Target, the cyclin-dependent kinases regulatory subunit: MSQIQYSEKYFDDVYEYRHVKLPPEIAKLLPKNRLLTENEWRALGVQQSRGWVHYAIHRPEPHIMLFRRQLSSQQINQQHQTLGHAQQVQAAPSQPVN

Starting antibody Fv: VH: DVQLQESGPSLVKPSQTLSLTCSVTGDSVTSDDWSWIRKFPGNRLEYMGYVDESGGTSYNPSLKSRISITRDTSKNQYYLDLNSVTTEDTATYYCANGSLKYWGQGTLVTVSA VL: DIVLTQSPATLSVTPGNSVSLSCRASQSVSIVLHWYQQKSHESPRLLIKAIGLKESGIPSRFSGSGSGTDFTLSINSVETEDFGMYFCQQSLTDNSTFGGGTKLEIK

The site combines a hydrophobic patch (target I26, L29, P31, L36, A43 and L44), the polar helix residues N39 and E40, and a loop carrying S49 and R50. At the start, the light chain covers the patch and the polar pair, while heavy-chain D33, Y50, D52 and E53 gather around target R50. Numbering runs sequentially along each chain, without an antibody scheme.

All structures and binding effects here are computed, and would need to be confirmed by experiment. Each design is compared with the reference, meaning the best design up to that point.

## Design 1: light-chain I31F/L92F

Light-chain I31F/L92F ranks better than the start and becomes the reference. In CDR-L1, I31 lies against target P31 and L44, whereas F31 meets L36, E40 and L44, plausibly covering more hydrophobic surface. In CDR-L3, F92 keeps leucine's backbone hydrogen bond to target N39 and its contact with E40. Light-chain D94 replaces S91 as another hydrogen-bond partner of target N39, while light-chain A50 and L53 ease away from target A43 and L44, respectively. Neither substitution can be credited alone.

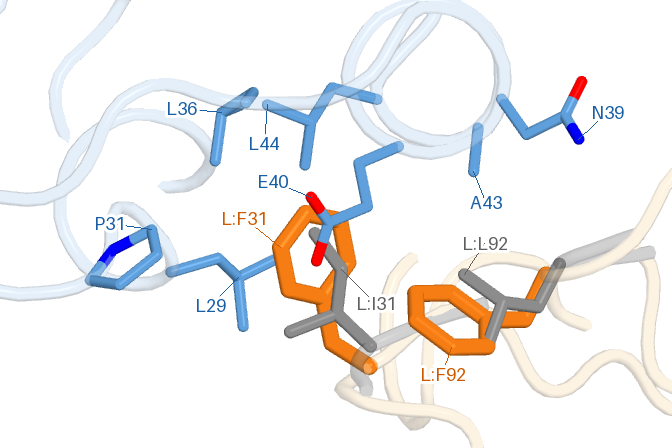
Light-chain I31F/L92F near target L36, N39, E40 and L44, with old side chains gray, new ones orange and target residues blue. Only one of the repeated predictions is pictured each time, with dashes for its possible hydrogen bonds; the text counts only contacts that most of the models share.

## Design 2: light-chain F31Y/V32E

The calculation strongly disfavors light-chain F31Y/V32E. In the reference, F31 covers target L36 and L44, and V32 rests on target E40 and A43; the variant has no reliable binding geometry. A glutamate beside target E40 could be repelled, and the tyrosine hydroxyl could be costly to bury.

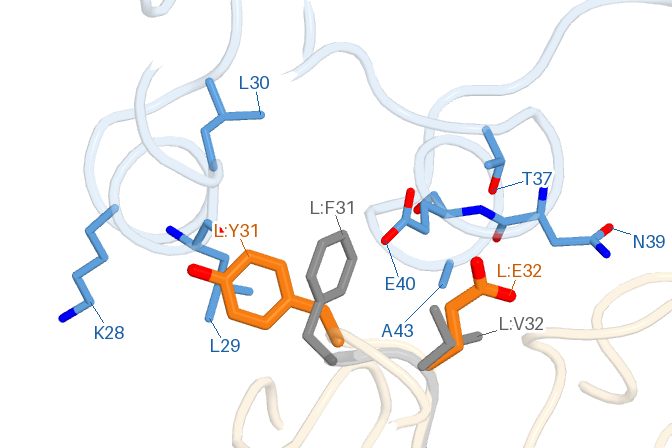
Light-chain F31Y/V32E laid onto the reference pose, near target L29, N39, E40 and A43.

## Design 3: light-chain G52S

Light-chain G52S is predicted to improve binding and is carried forward. This CDR-L2 glycine has no stable target contact, and serine only grazes target L29. So light a touch hardly explains the gain; serine may instead restrain a flexible loop.

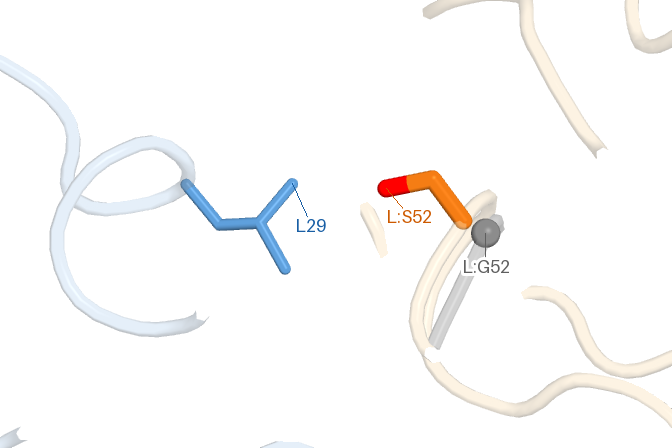
Light-chain G52S beside target L29.

## Design 4: light-chain F31M/A50L

With light-chain F31M/A50L, the design ranks far worse. The variant cannot be placed on the target with confidence. In the reference, A50 of CDR-L2 sits just within reach of target L29, A43 and L44, so leucine may crowd that space. Flexible methionine may also cover target L36 and L44 less well than the ring of F31.

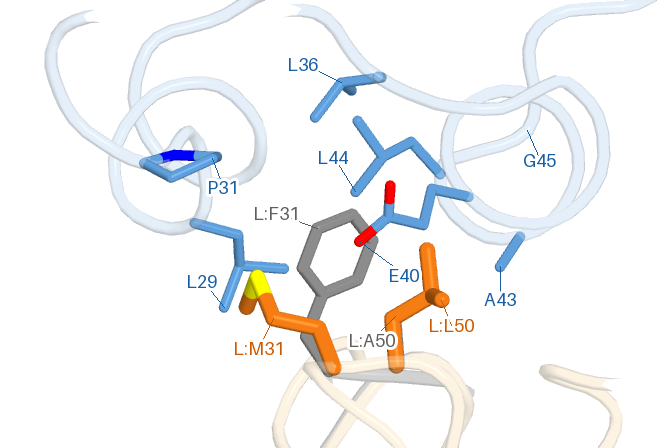
Light-chain F31M/A50L overlaid on the reference pose, with target L29, L36, A43 and L44.

## Design 5: light-chain S91P

Light-chain S91P is computed to be highly unfavorable. S91, in CDR-L3, only brushes target N39, yet with proline no dependable arrangement of the complex emerges. Proline restricts the backbone and removes its amide hydrogen, so a distorted loop is a likelier cause than the lost contact.

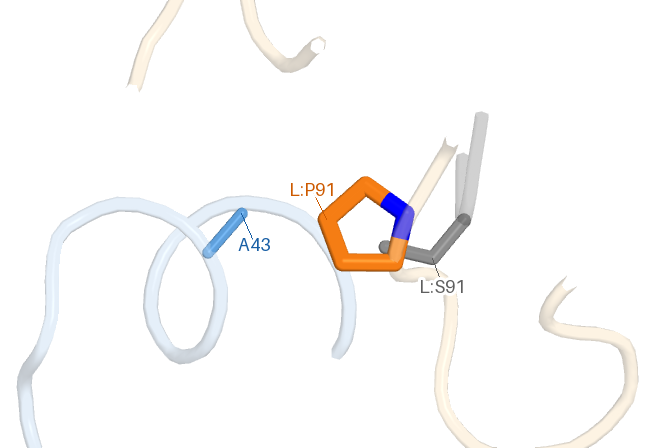
Light-chain S91P shown with target A43.

## Design 6: light-chain S91T/F92L

Light-chain S91T/F92L ranks worse than the reference. T91 skims target N39 as serine does, L92 retains the backbone hydrogen bond to N39 and the contact with E40, and light-chain H34 settles against target A43. These contacts do not explain the decline, which could come from either substitution.

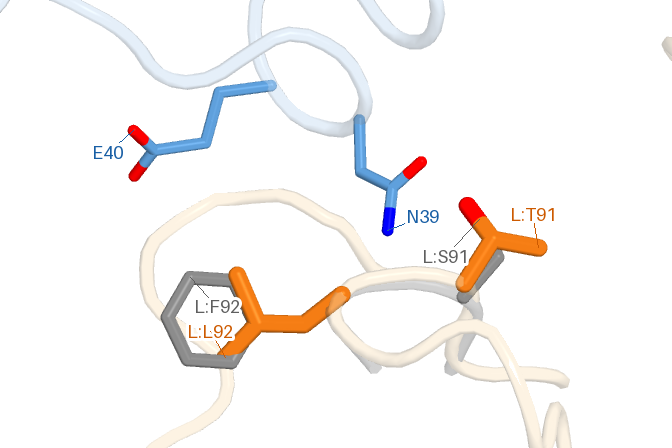
Light-chain S91T/F92L beside target N39 and E40.

## Design 7: light-chain V32P/F92W

The pair light-chain V32P/F92W is predicted to impair binding severely. P32 still meets target E40 and A43, and W92 adds target T37 to the contacts of F92. Light-chain F31 and H34 gain packing too, but heavy-chain D52 loses its salt bridge to target R50. Strain from proline or the bulk of tryptophan may outweigh the added contact.

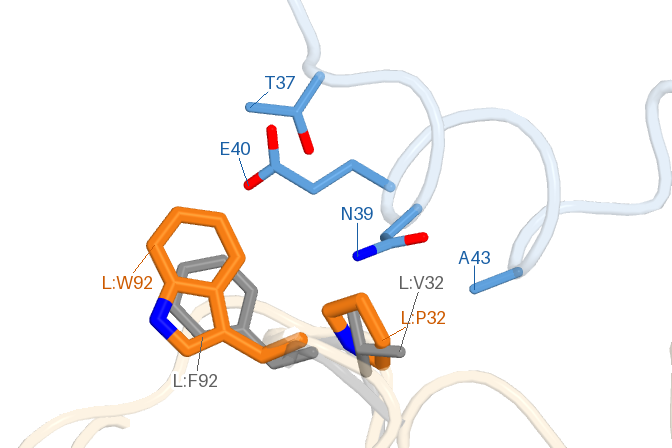
Light-chain V32P/F92W with target T37, N39, E40 and A43.

## Design 8: heavy-chain Y50H

Heavy-chain Y50H ranks about the same, so the reference keeps tyrosine. Both rings at this CDR-H2 position make only marginal contact with target R50, which may be why the exchange matters little.

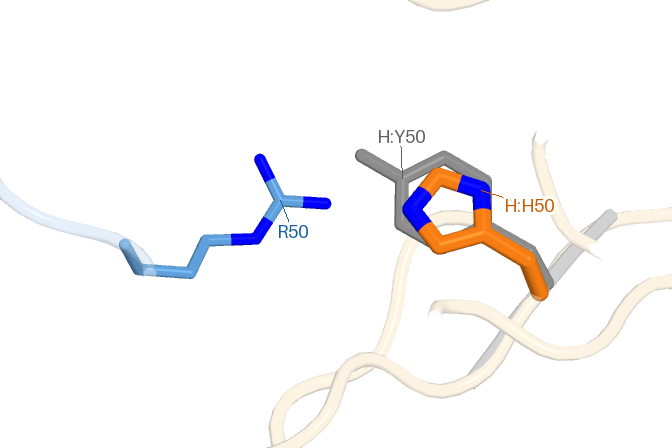
Heavy-chain Y50H beside target R50.

## Design 9: light-chain V32H/L53F

Light-chain V32H/L53F is heavily disfavored by the calculation. In the reference, V32 fits against target E40 and A43, and L53 of CDR-L2 against target I26 and L29. The variant's placement is too uncertain to assign contacts, but either ring may be too bulky for a space that suits an aliphatic side chain.

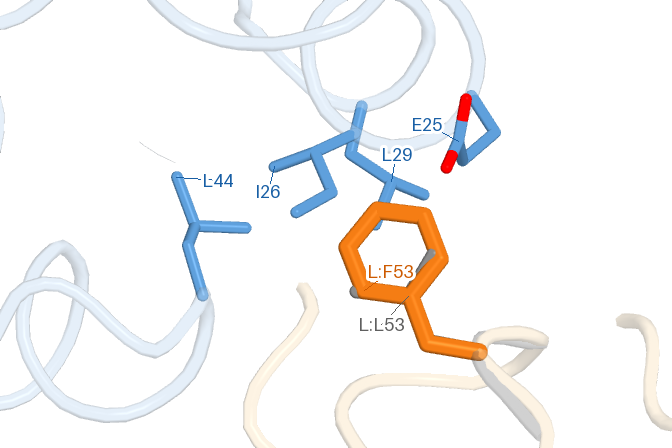
Light-chain L53F laid onto the reference pose, near target E25, I26, L29 and L44.

## Design 10: light-chain H34F

On its own, light-chain H34F is computed to be unfavorable. In CDR-L1, phenylalanine presses on target A43, which histidine only grazes. Light-chain F31 gains contact with target P31, and hydrogen bonds form from light-chain S91 to target N39 and heavy-chain Y50 to target R50. However, R50 loses its salt bridge with heavy-chain D52 and its backbone hydrogen bond with heavy-chain E53. The larger, nonpolar ring may shift how the two chains sit on the target.

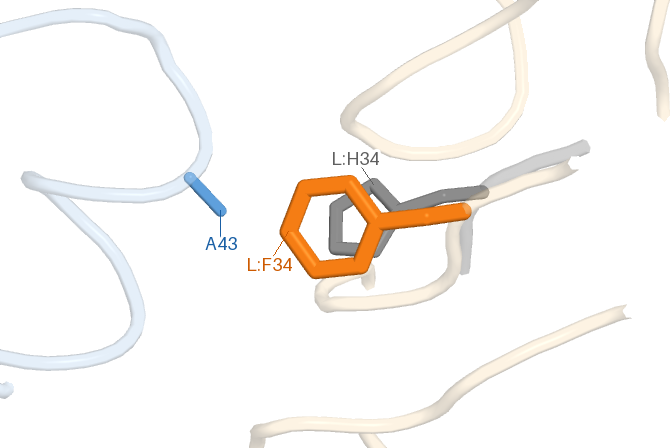
Light-chain H34F beside target A43.

## Design 11: heavy-chain E53D

Heavy-chain E53D leaves predicted binding essentially unchanged and is not retained. Both acids at this CDR-H2 position lie against target S49 and hydrogen-bond to the backbone of R50, so the shorter side chain appears to have enough reach.

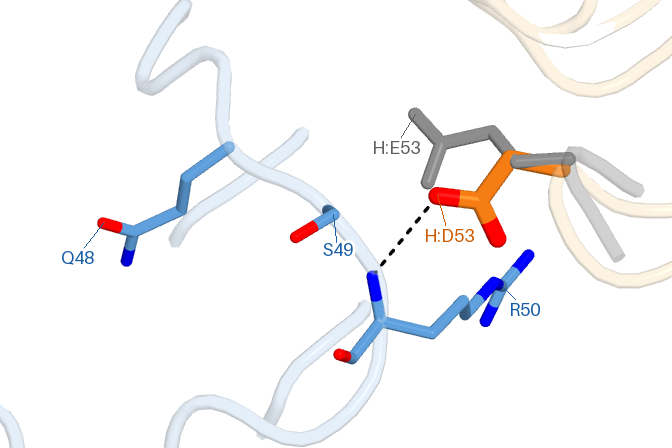
Heavy-chain E53D with target Q48, S49 and R50.

## Design 12: light-chain V32T/I51M

Light-chain V32T/I51M is favored by the calculation and becomes the reference. T32 keeps valine's contacts with target E40 and A43, offering a similar shape with a hydroxyl that may suit the acidic neighbor. In CDR-L2, M51 just reaches target L29, whereas I51 has no lasting contact. Heavy-chain Y50 gains a hydrogen bond to target R50, and light-chain H34 closes on target A43. The share due to each substitution is unknown.

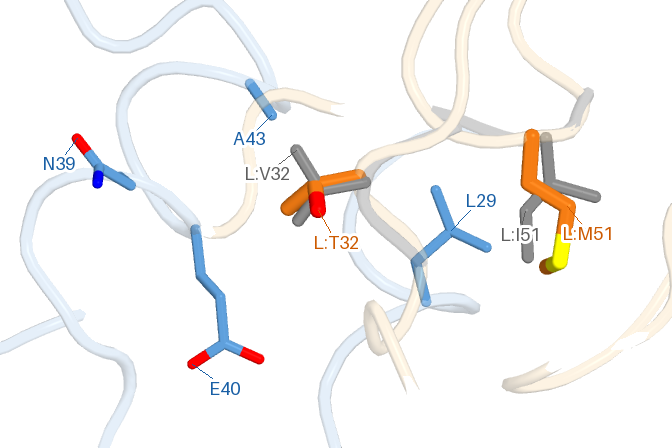
Light-chain V32T/I51M near target L29, N39, E40 and A43.

## Design 13: light-chain S52G/L53K

Light-chain S52G/L53K ranks far worse. The reference contacts target L29 through both positions and I26 through L53, while the variant yields no trustworthy bound model. Restoring glycine undoes an earlier favorable substitution, and lysine would bring a charge to a hydrophobic surface, so both may contribute.

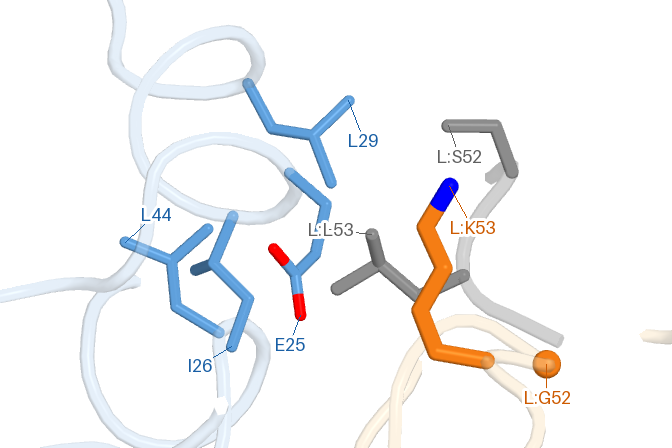
Light-chain S52G/L53K with target E25, I26, L29 and L44.

## Design 14: heavy-chain D33L, light-chain T32W

Combining heavy-chain D33L with light-chain T32W is predicted to impair binding greatly. The antibody adopts a different pose. In CDR-H1, the salt bridge from D33 to target R50 gives way to faint contacts between L33 and target R59 and P60. Light-chain position 32 leaves target E40 and A43 for H58, E61, I64, L66 and A92. The lost charge pair, the added bulk or both may dislodge the binder.

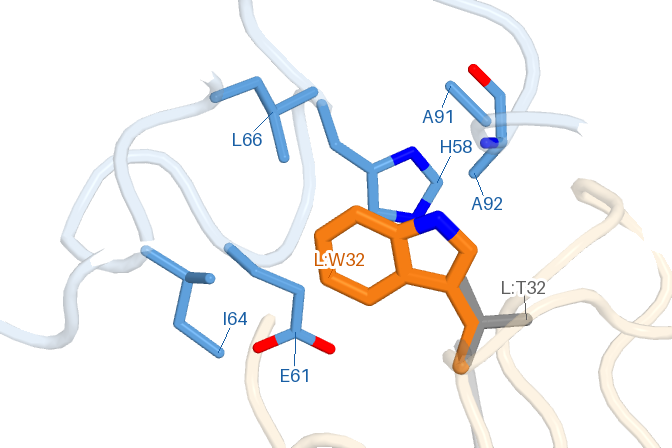
Light-chain T32W near target H58, E61, I64, L66 and A92, with the reference binder laid onto the new pose.

## Design 15: heavy-chain Y50S, light-chain L53Y

Heavy-chain Y50S with light-chain L53Y is disfavored by the calculation. Serine gives up tyrosine's hydrogen bond and packing with target R50. Light-chain Y53 meets target E25 and I26 in place of I26 and L29, trading a hydrophobic partner for a charged one. Either change could account for the decline.

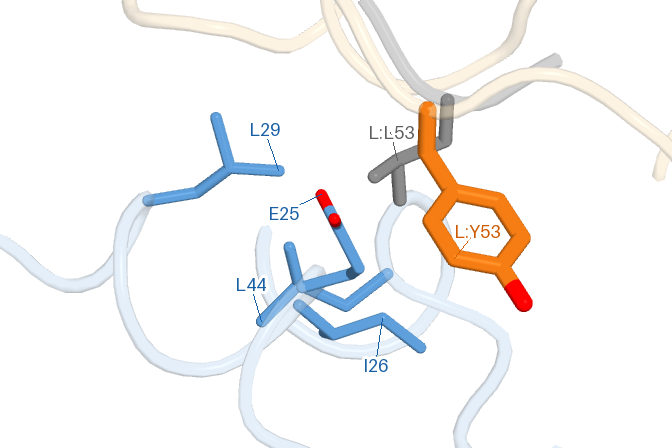
Light-chain L53Y near target E25, I26, L29 and L44.

## The resulting design

Design 12 is the overall best, carrying light-chain I31F/V32T/I51M/G52S/L92F and an unchanged heavy chain. It ranks far better than the start, and its interface is predicted with confidence.

Its sequence: VH: DVQLQESGPSLVKPSQTLSLTCSVTGDSVTSDDWSWIRKFPGNRLEYMGYVDESGGTSYNPSLKSRISITRDTSKNQYYLDLNSVTTEDTATYYCANGSLKYWGQGTLVTVSA VL: DIVLTQSPATLSVTPGNSVSLSCRASQSVSFTLHWYQQKSHESPRLLIKAMSLKESGIPSRFSGSGSGTDFTLSINSVETEDFGMYFCQQSFTDNSTFGGGTKLEIK

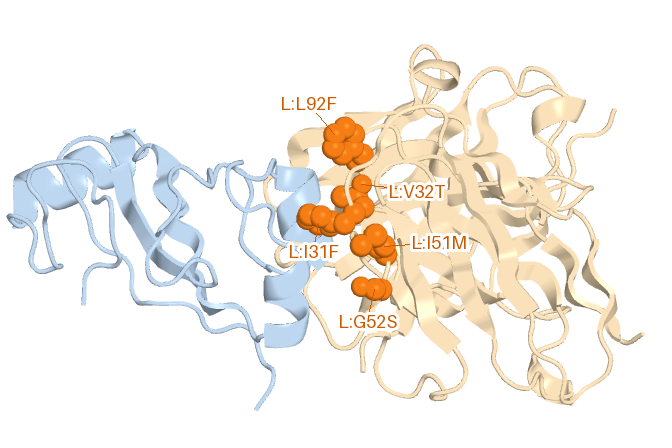
The whole final complex, with the target pale blue, the binder pale orange and side chains that differ from the start as orange spheres.

## What the predictions favor

Over the target's hydrophobic patch, the predictions favor nonpolar side chains: light-chain F31 on target L36 and L44, and light-chain L53 on target I26 and L29. Nearby, serine is preferred to glycine at light-chain position 52, the only gain traced to a single substitution. Around target N39, E40 and A43, the favored light chain has a compact threonine or valine at 32, histidine at 34, and hydrogen bonds from S30, D94 and the backbone of F92.

Target R50 is held by a salt bridge from heavy-chain D33, a hydrogen bond from Y50 and packing from Y50 and D52, suggesting a preference for acids and a polar ring. Heavy-chain Y50H and E53D are each tolerated.

The predictions argue against proline at light-chain position 91 and phenylalanine at 34. They also caution against charges or large rings at light-chain 32 and 53, proline at 32, extra bulk at light-chain 50, and removing the partners of target R50, although that evidence comes from paired substitutions.